# Designing a nanobody against ribosomal protein bL25

The target is the L25 domain-containing large ribosomal subunit protein bL25 from an unclassified Cyanobacteriota organism.

Target sequence: MAAPTAQEISNKLEMFERDTTITPRKIRSIGLIPATIYGKHFEPMSIQVNAHDFQLMLQRGIRNFELNGCGKTIEAKVHQLQKVSTKEQVLHAEFLVTGK

Starting nanobody, numbered sequentially: QVQLQESGGGLVQAGGSLRLSCAASGTISSSSFMGWYRQAPGKEREFVAAINYDGRTAYADSVKGRFTISRDNAKNTVYLQMNSLKPEDTAVYYCAVLGYIPSSGNSYRYWGQGTQVTVSS

Computed backbone of the complex, before any changes:
């Protein structure tokens, strides 16, 4: 029998359009992290991602992500993280586009 | 792939109550978020309430303490109990799901067609 997902460590992360009618605190309270994607020749995007999934991937050392959602697939790296200083909770992430 | 059907809207006097339901059909990922938005005539659509897959909730300040969102995971249904209704709550209420489509890698916000809530003074 094989492990269900054999050795693959996925760098794929769902993203959703940022809902600007909801404060970041409320977004976090339901398990999402607000984030920004930017880059050269890239119209900046405000998004939100699953907090549990993202933080687990970061814990596993993943820093290069394939962001899927909003009708797009974007390759990007984590450029900045804003964290609670006494916890591993991520408050905001900035992704820098690495591919096209 | 996800279809949303709202029900429970109607006409009610100020101070009254209504309970909205939204049944989702199709495949919803375990990381899905469900919620309610509303749009009054001449205004932009605004957030009302959301509930995540593990039951955590968030509410707009204007409805906190009066509205309660709940979720029945077995039925893929979300409810909005609206108490102490005010004329200002008059709007079309839309159910929303943040869904994931694995085969395309796309995540979309799915919307229902809306249900009218009218609160008379």
């Amino acid at each position: 029998m094989a492990a269900p997902t054999a050795q693959e460590i996925s760098n794929k992360l769902e993203m959703f359009e940022r809902d600007t009618t909801i404060t970041p605190r409320k977004i976090r309270s339901i398990g999402l992290i607000p984030a920004t994607i930017y880059g050269k020749h890239f119209e900046p995007m405000s998004i939100q991602v699953n907090a549990h999934d993202f933080q687990l991937m970061l814990q596993r050392g993943i820093r290069n992500f394939e962001l899927n959602g909003c009708g797009k697939t974007i390759e990007a790296k984590v450029h900045q993280l804003q964290k609670v200083s006494t916890k591993e909770q991520v408050l905001h992430a900035e992704f820098l586009v690495t591919g096209k | 792939q996800v279809q949303l059907q709202e029900s429970g809207g109607g006409l009610v006097q100020a101070g009254g109550s209504l309970r909205l339901s939204c049944a989702a059909s199709g495949t919803i990922s375990s990381s899905s978020f469900m919620g309610w938005y509303r749009q009054a005539p001449g205004k932009e659509r605004e957030f009302v309430a959301a509930i995540n897959y593990d039951g955590r909730t968030a509410y707009a300040d204007s409805v906190k303490g009066r509205f309660t969102i709940s979720r029945d995971n077995a039925k893929n249904t979300v409810y909005l109990q609206m108490n102490s209704l005010k004329p200002e709550d008059t709007a079309v209420y839309y159910c929303a799901v943040l869904g994931y489509i694995p085969s395309s890698g796309n995540s979309y916000r799915y919307w229902g067609q809306g249900t009218q809530v009218t609160v008379s003074s």

Every structure here is computed, and every verdict on binding comes from those models rather than from measurement.

## The three CDR loops

What happens in the first trial, when Asp54 to Asn and Arg56 to Asn remove two charges from the binder's CDR2?

Prediction: a loss, with no reliable placement on the target. Asp54 had no steady partner, and Arg56 only grazed target Ser29, Ile30 and Gly31, so the contacts do not explain the result.

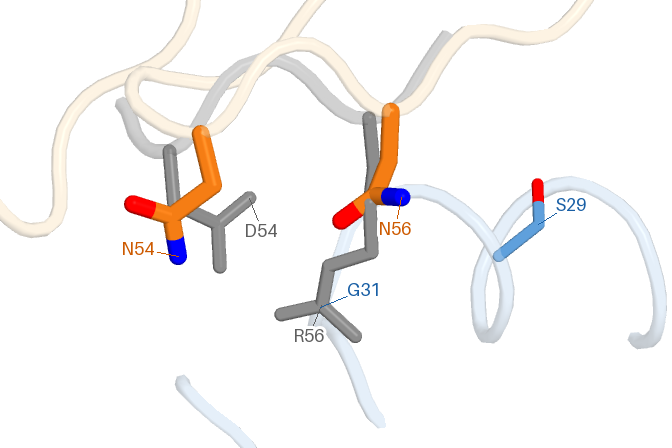
Arg56 to Asn and Asp54 to Asn near target Ser29 and Gly31, with old side chains gray, new ones orange and target residues blue. Each close-up shows one of several predicted models, with close polar atoms joined by dashes; a bond that most other predictions lack is treated as absent in the text.

What about adding two charges, with Ser31 to Arg in CDR1 and Gly105 to Arg in CDR3?

Prediction: a large gain, making this the parent, the design that later trials build on. Ser31 hydrogen-bonded to target Glu14, whereas Arg31 forms a salt bridge with target Asp53. Gly105 only brushed the surface, but Arg105 pairs with target Glu66, lies against Asn68 and makes a backbone hydrogen bond with Gly69. Long, positive side chains plausibly suit these acidic patches, though the credit cannot be divided.

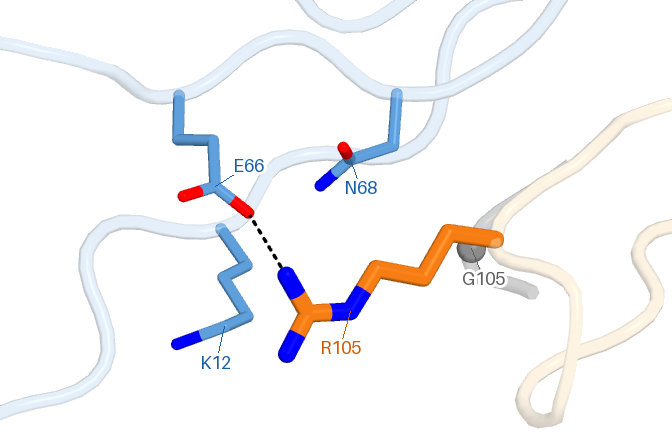
Gly105 to Arg beside target Lys12, Glu66 and Asn68.

Do Ile28 to Leu in CDR1 and Tyr100 to Phe in CDR3 matter?

Prediction: a gain, and both mutations are carried forward. Neither residue at binder position 28 holds a contact. Phe100 rests on target Glu14, Phe16 and Asn68 as tyrosine did, suggesting that the hydroxyl is dispensable. Binder Arg109 adds a hydrogen bond to the target's Glu17 backbone.

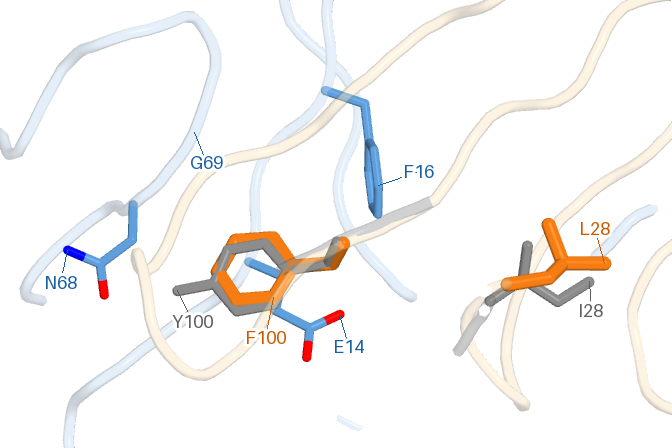
Tyr100 to Phe and Ile28 to Leu, with target Glu14, Phe16, Asn68 and Gly69.

How does CDR3 take Gly99 to Phe?

Prediction: another gain, giving a new parent. Both residues merely skim target Phe16, so direct contact explains little. Elsewhere, binder Arg105 gains a hydrogen bond to target Thr73, while Arg56 leaves target Ile30 and the Glu17 bond disappears. Replacing flexible glycine with a bulky hydrophobic residue may steady the loop.

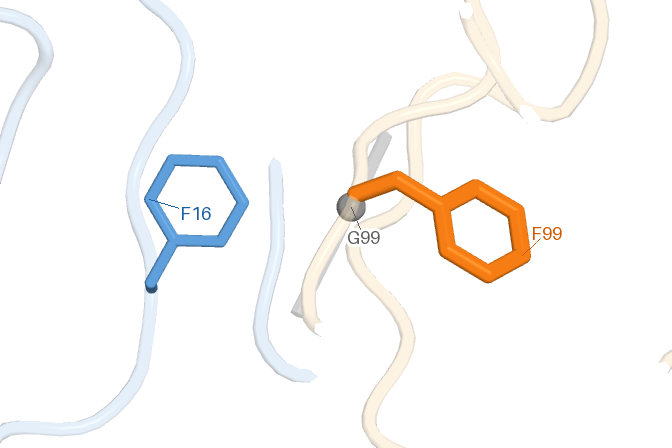
Gly99 to Phe near target Phe16.

## Around target Ile30 and Glu14

Where do Asn52 to Ser in CDR2 and Arg109 to Pro in CDR3 lead?

Prediction: to a large loss and a shifted pose. Asn52 lay against target Ile30 and hydrogen-bonded to its backbone, which the shorter serine scarcely reaches. Proline cannot replace Arg109's salt bridge with target Asp19. Either change could be responsible.

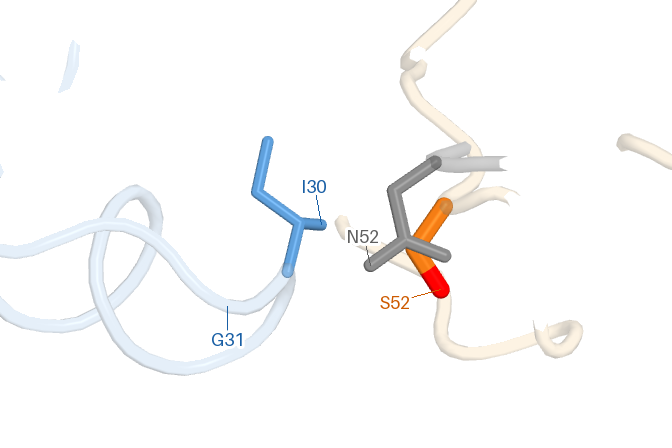
Asn52 to Ser beside target Ile30 and Gly31.

Suppose CDR1 receives Arg31 to Val and Phe33 to Met?

Prediction: the loss is large. In the parent, Arg31 forms salt bridges with target Glu14 and Asp53 and a hydrogen bond with Asn50, all of which valine forfeits. Phe33 spanned target Phe16, Ile30 and Leu32, while methionine reaches only Ile30. The pair thus weakens both polar and hydrophobic contact.

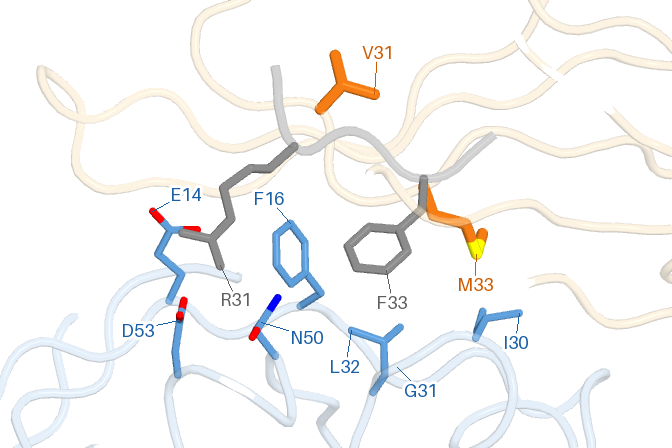
Phe33 to Met and Arg31 to Val among target Glu14, Phe16, Ile30, Leu32, Asn50 and Asp53.

Can the binder use smaller side chains, with Asn52 to Ser and Phe100 to Ala?

Prediction: a large loss. Serine again gives up the bond to the target's Ile30 backbone, and alanine loses the ring's contacts with target Glu14, Phe16 and Asn68. Binder Arg105 and Asn106 also shed contacts, so the ring may help seat the rest of CDR3.

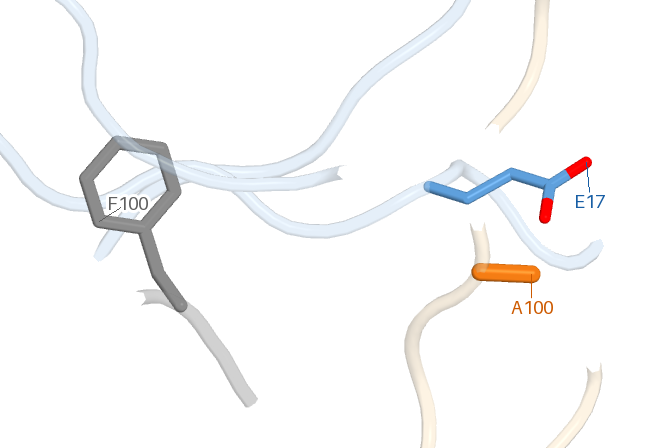
Phe100 to Ala near target Glu17, with the old binder overlaid on the new pose.

## CDR3 and the surface around target Phe16

What does Phe99 to Arg do by itself?

Prediction: it brings a large loss. Arginine, like phenylalanine, hardly meets target Phe16, but other contacts rearrange: binder Phe33 leaves Phe16, and Arg105 releases target Thr73. Position 99 seems to act indirectly, with a charge perhaps unwelcome beside this hydrophobic patch.

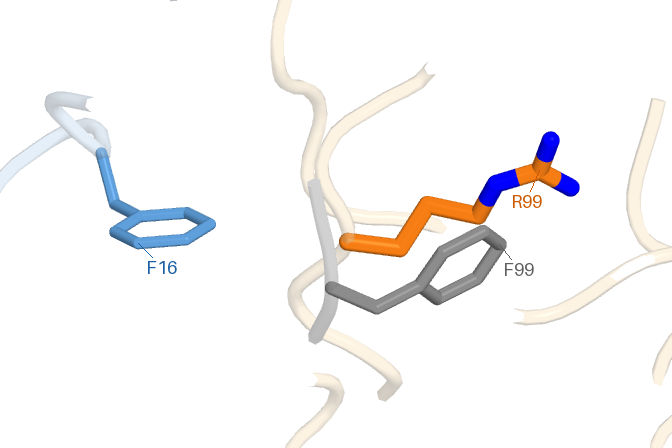
Phe99 to Arg near target Phe16.

How do Tyr53 to Val in CDR2 and Leu98 to Asn in CDR3 fare?

Prediction: a loss, and the pose moves. Valine cannot make Tyr53's hydrogen bond to target Asn50. Asn98 still touches target Phe16, but a polar amide is probably a poorer partner for that ring than leucine.

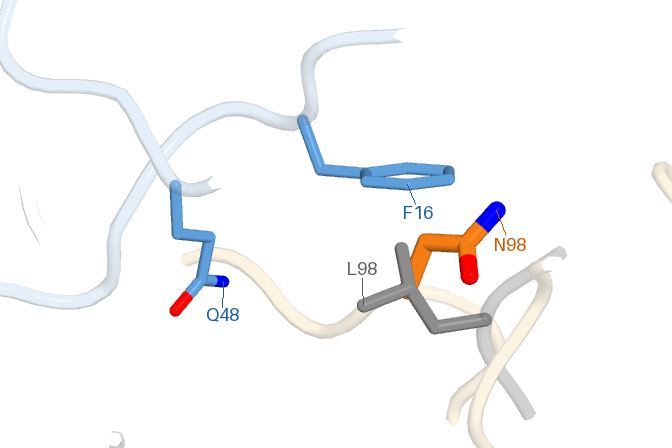
Leu98 to Asn with target Phe16 and Gln48.

What follows from Asn106 to Leu and Arg109 to Gly, both in CDR3?

Prediction: a large loss follows, with the binder repositioned. Asn106 hydrogen-bonded to the backbone of target Cys70 and Gly71, and Arg109 paired with target Asp19. Neither replacement holds a contact, and binder Phe33 and Leu98 slip off target Phe16. The polar links may keep the hydrophobic ones aligned.

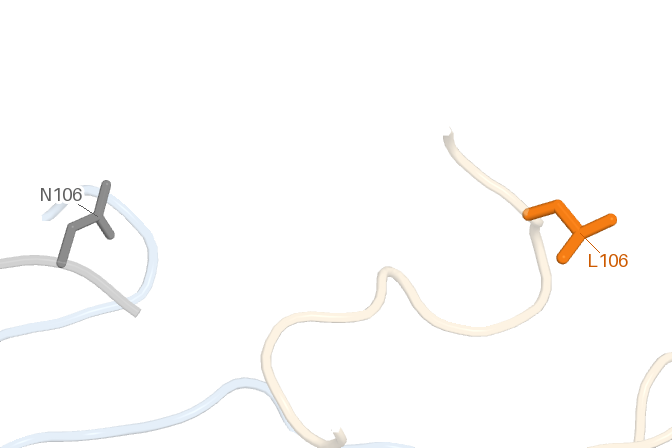
Asn106 to Leu, with the old binder overlaid on the new pose and no target residue near enough to draw.

And Phe33 to Tyr in CDR1, together with Phe99 to Leu?

Prediction: essentially no change, so the parent stays. Tyr33 keeps target Phe16 and Leu32 and trades Ile30 for a hydrogen bond to Asn50. Leu99 remains at the fringe of Phe16. An aromatic at 33 and a hydrophobic residue at 99 appear acceptable, although opposing effects could be cancelling.

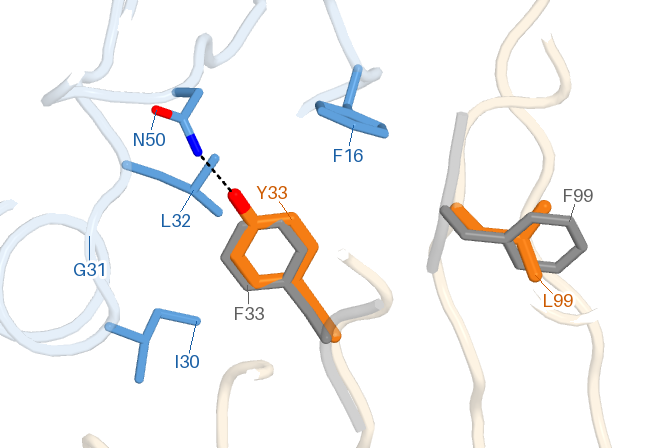
Phe33 to Tyr and Phe99 to Leu, with target Phe16, Ile30, Leu32 and Asn50.

What if CDR3 takes Phe100 to Arg and Asn106 to Tyr?

Prediction: a large loss, leaving no trustworthy pose from which to read new contacts. The mutations remove the ring on target Glu14, Phe16 and Asn68 and the small amide beside target Cys70 and Gly71. Charge at one site or bulk at the other may be the difficulty.

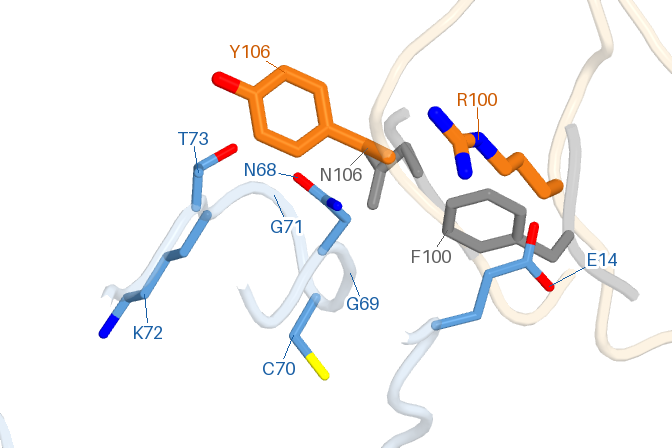
Asn106 to Tyr and Phe100 to Arg, with target Glu14 and Asn68 through Thr73.

Is there room for Asn52 to Tyr in CDR2 and Ser107 to Thr in CDR3?

Prediction: the pair gives a large loss and an uncertain pose. Asn52 bonded to the target's Ile30 backbone, while Ser107 bonded to the backbone of target Met15 and Cys70 and touched Phe16. Such close approaches to the main chain may leave little space for a ring or an extra methyl.

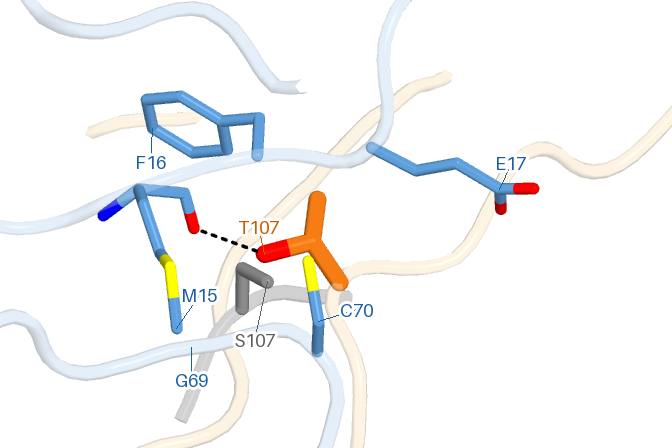
Ser107 to Thr among target Met15, Phe16, Glu17 and Cys70.

## Polar contacts across the loops

What does Tyr53 to Glu alone do in CDR2?

Prediction: a loss. Glutamate, like valine earlier, fails to keep the hydrogen bond to target Asn50, and binder Arg105 also loses target Thr73. Tyrosine's reach and hydroxyl probably matter here.

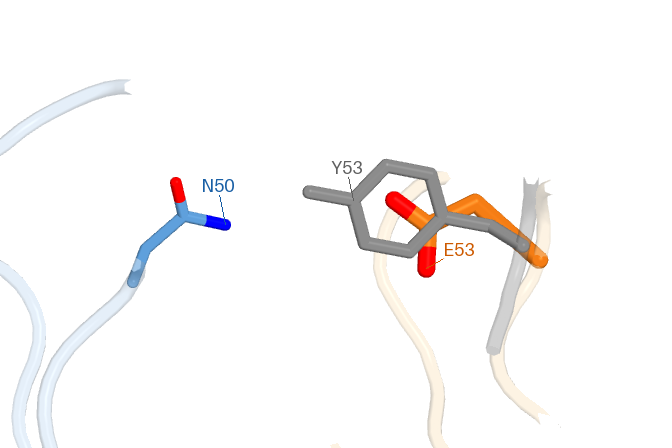
Tyr53 to Glu beside target Asn50.

How does Asn52 to Ser combine with Ser107 to Asp?

Prediction: the result is a large loss with a displaced binder. Ser52 touches target Ile30 but lacks the backbone bond, and Asp107 keeps none of serine's contacts. A carboxylate cannot donate hydrogen bonds as a hydroxyl does, which may matter here. Ser52 has now appeared in three predicted losses, though never alone.

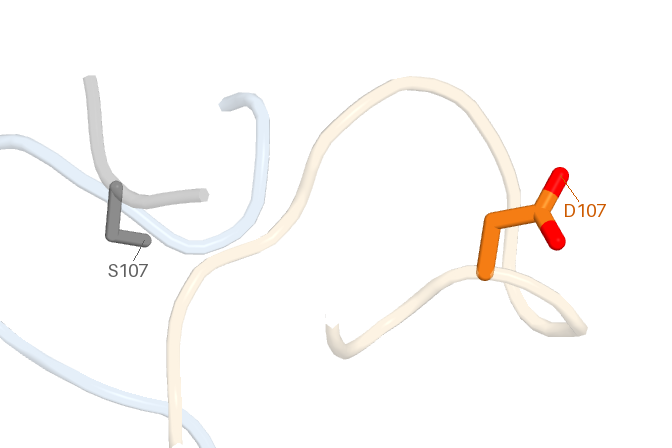
Ser107 to Asp, with the old binder overlaid on the new pose and no target residue within drawing range.

Can Arg31 to Tyr in CDR1 and Arg105 to Lys in CDR3 stand in for the arginines?

Prediction: a large loss, with no dependable pose. Tyrosine lacks the charge that paired Arg31 with target Glu14 and Asp53. Lysine stays positive but lacks the flat, multiply bonding tip of Arg105, which met target Asn68 and Thr73. Their separate costs are unknown.

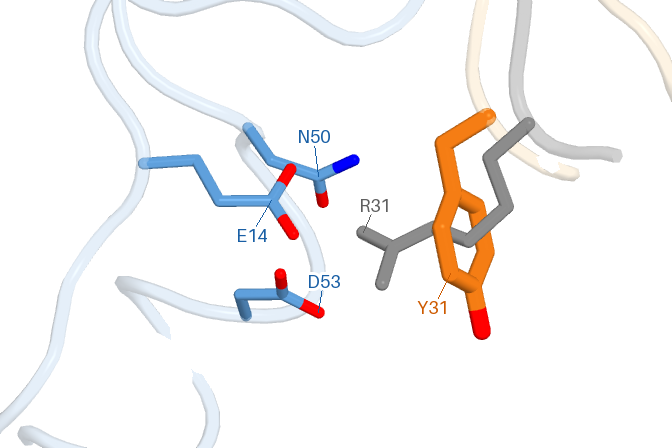
Arg31 to Tyr with target Glu14, Asn50 and Asp53, the variant overlaid on the earlier pose.

What does Ala58 to Glu in CDR2 bring, next to target Lys26?

Prediction: a large loss. Glutamate keeps alanine's contact with Lys26 and adds both a salt bridge to it and a hydrogen bond to target Ser29. However, binder Lys64 now lies near the like-charged Lys26. That repulsion, or the cost of stripping water from glutamate, may outweigh the new bonds.

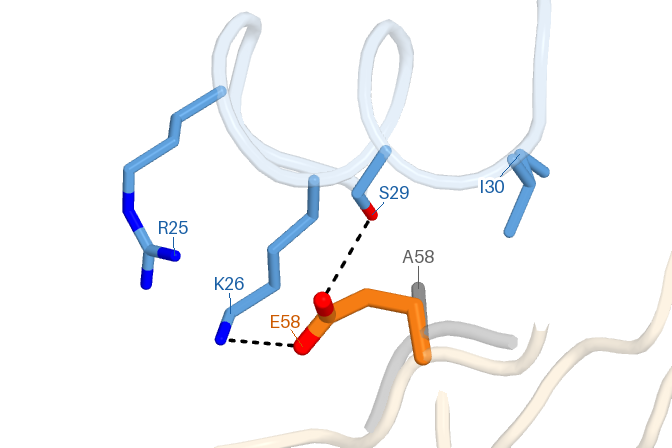
Ala58 to Glu with target Arg25, Lys26, Ser29 and Ile30.

## The whole interface

The best design carries Ile28 to Leu, Ser31 to Arg, Gly99 to Phe, Tyr100 to Phe and Gly105 to Arg. It shows a large predicted gain over the start, with a confidently modelled interface.

Final sequence: QVQLQESGGGLVQAGGSLRLSCAASGTLSSRSFMGWYRQAPGKEREFVAAINYDGRTAYADSVKGRFTISRDNAKNTVYLQMNSLKPEDTAVYYCAVLFFIPSSRNSYRYWGQGTQVTVSS

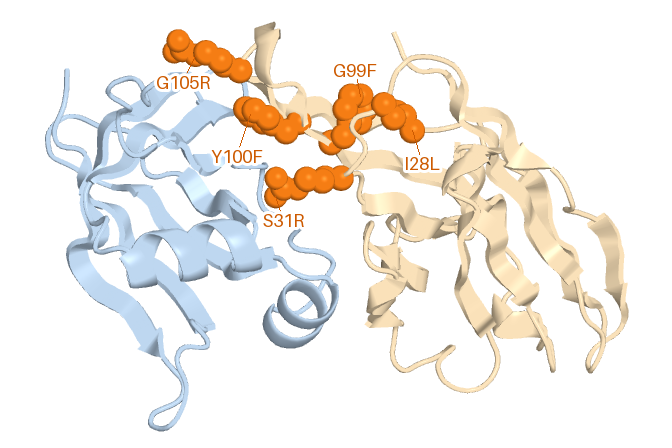
The final complex, with the target pale blue, the binder pale orange and mutated side chains as orange spheres.

What does this target want from a binder? The predictions favor hydrophobic cover for target Phe16, Ile30 and Leu32, supplied by an aromatic at binder position 33, Leu98 and Phe100, with a hydrophobic residue at 99 in support.

Around that patch, they favor binder Arg31 facing target Glu14 and Asp53, Arg105 at target Asn68 and Thr73, Arg109 at target Asp19, and Tyr53 reaching target Asn50. The binder's small polar Asn52, Asn106 and Ser107 fasten onto exposed target backbone. Framework residues Tyr37, Phe47 and Asp61 also make contact but were never varied.

The predictions disfavor arginine at binder position 99 and glutamate at 53 or 58, each tested alone. Paired mutations argue, less directly, against resizing the backbone-bonding residues, removing the rings at 33 and 100, or replacing the interface arginines.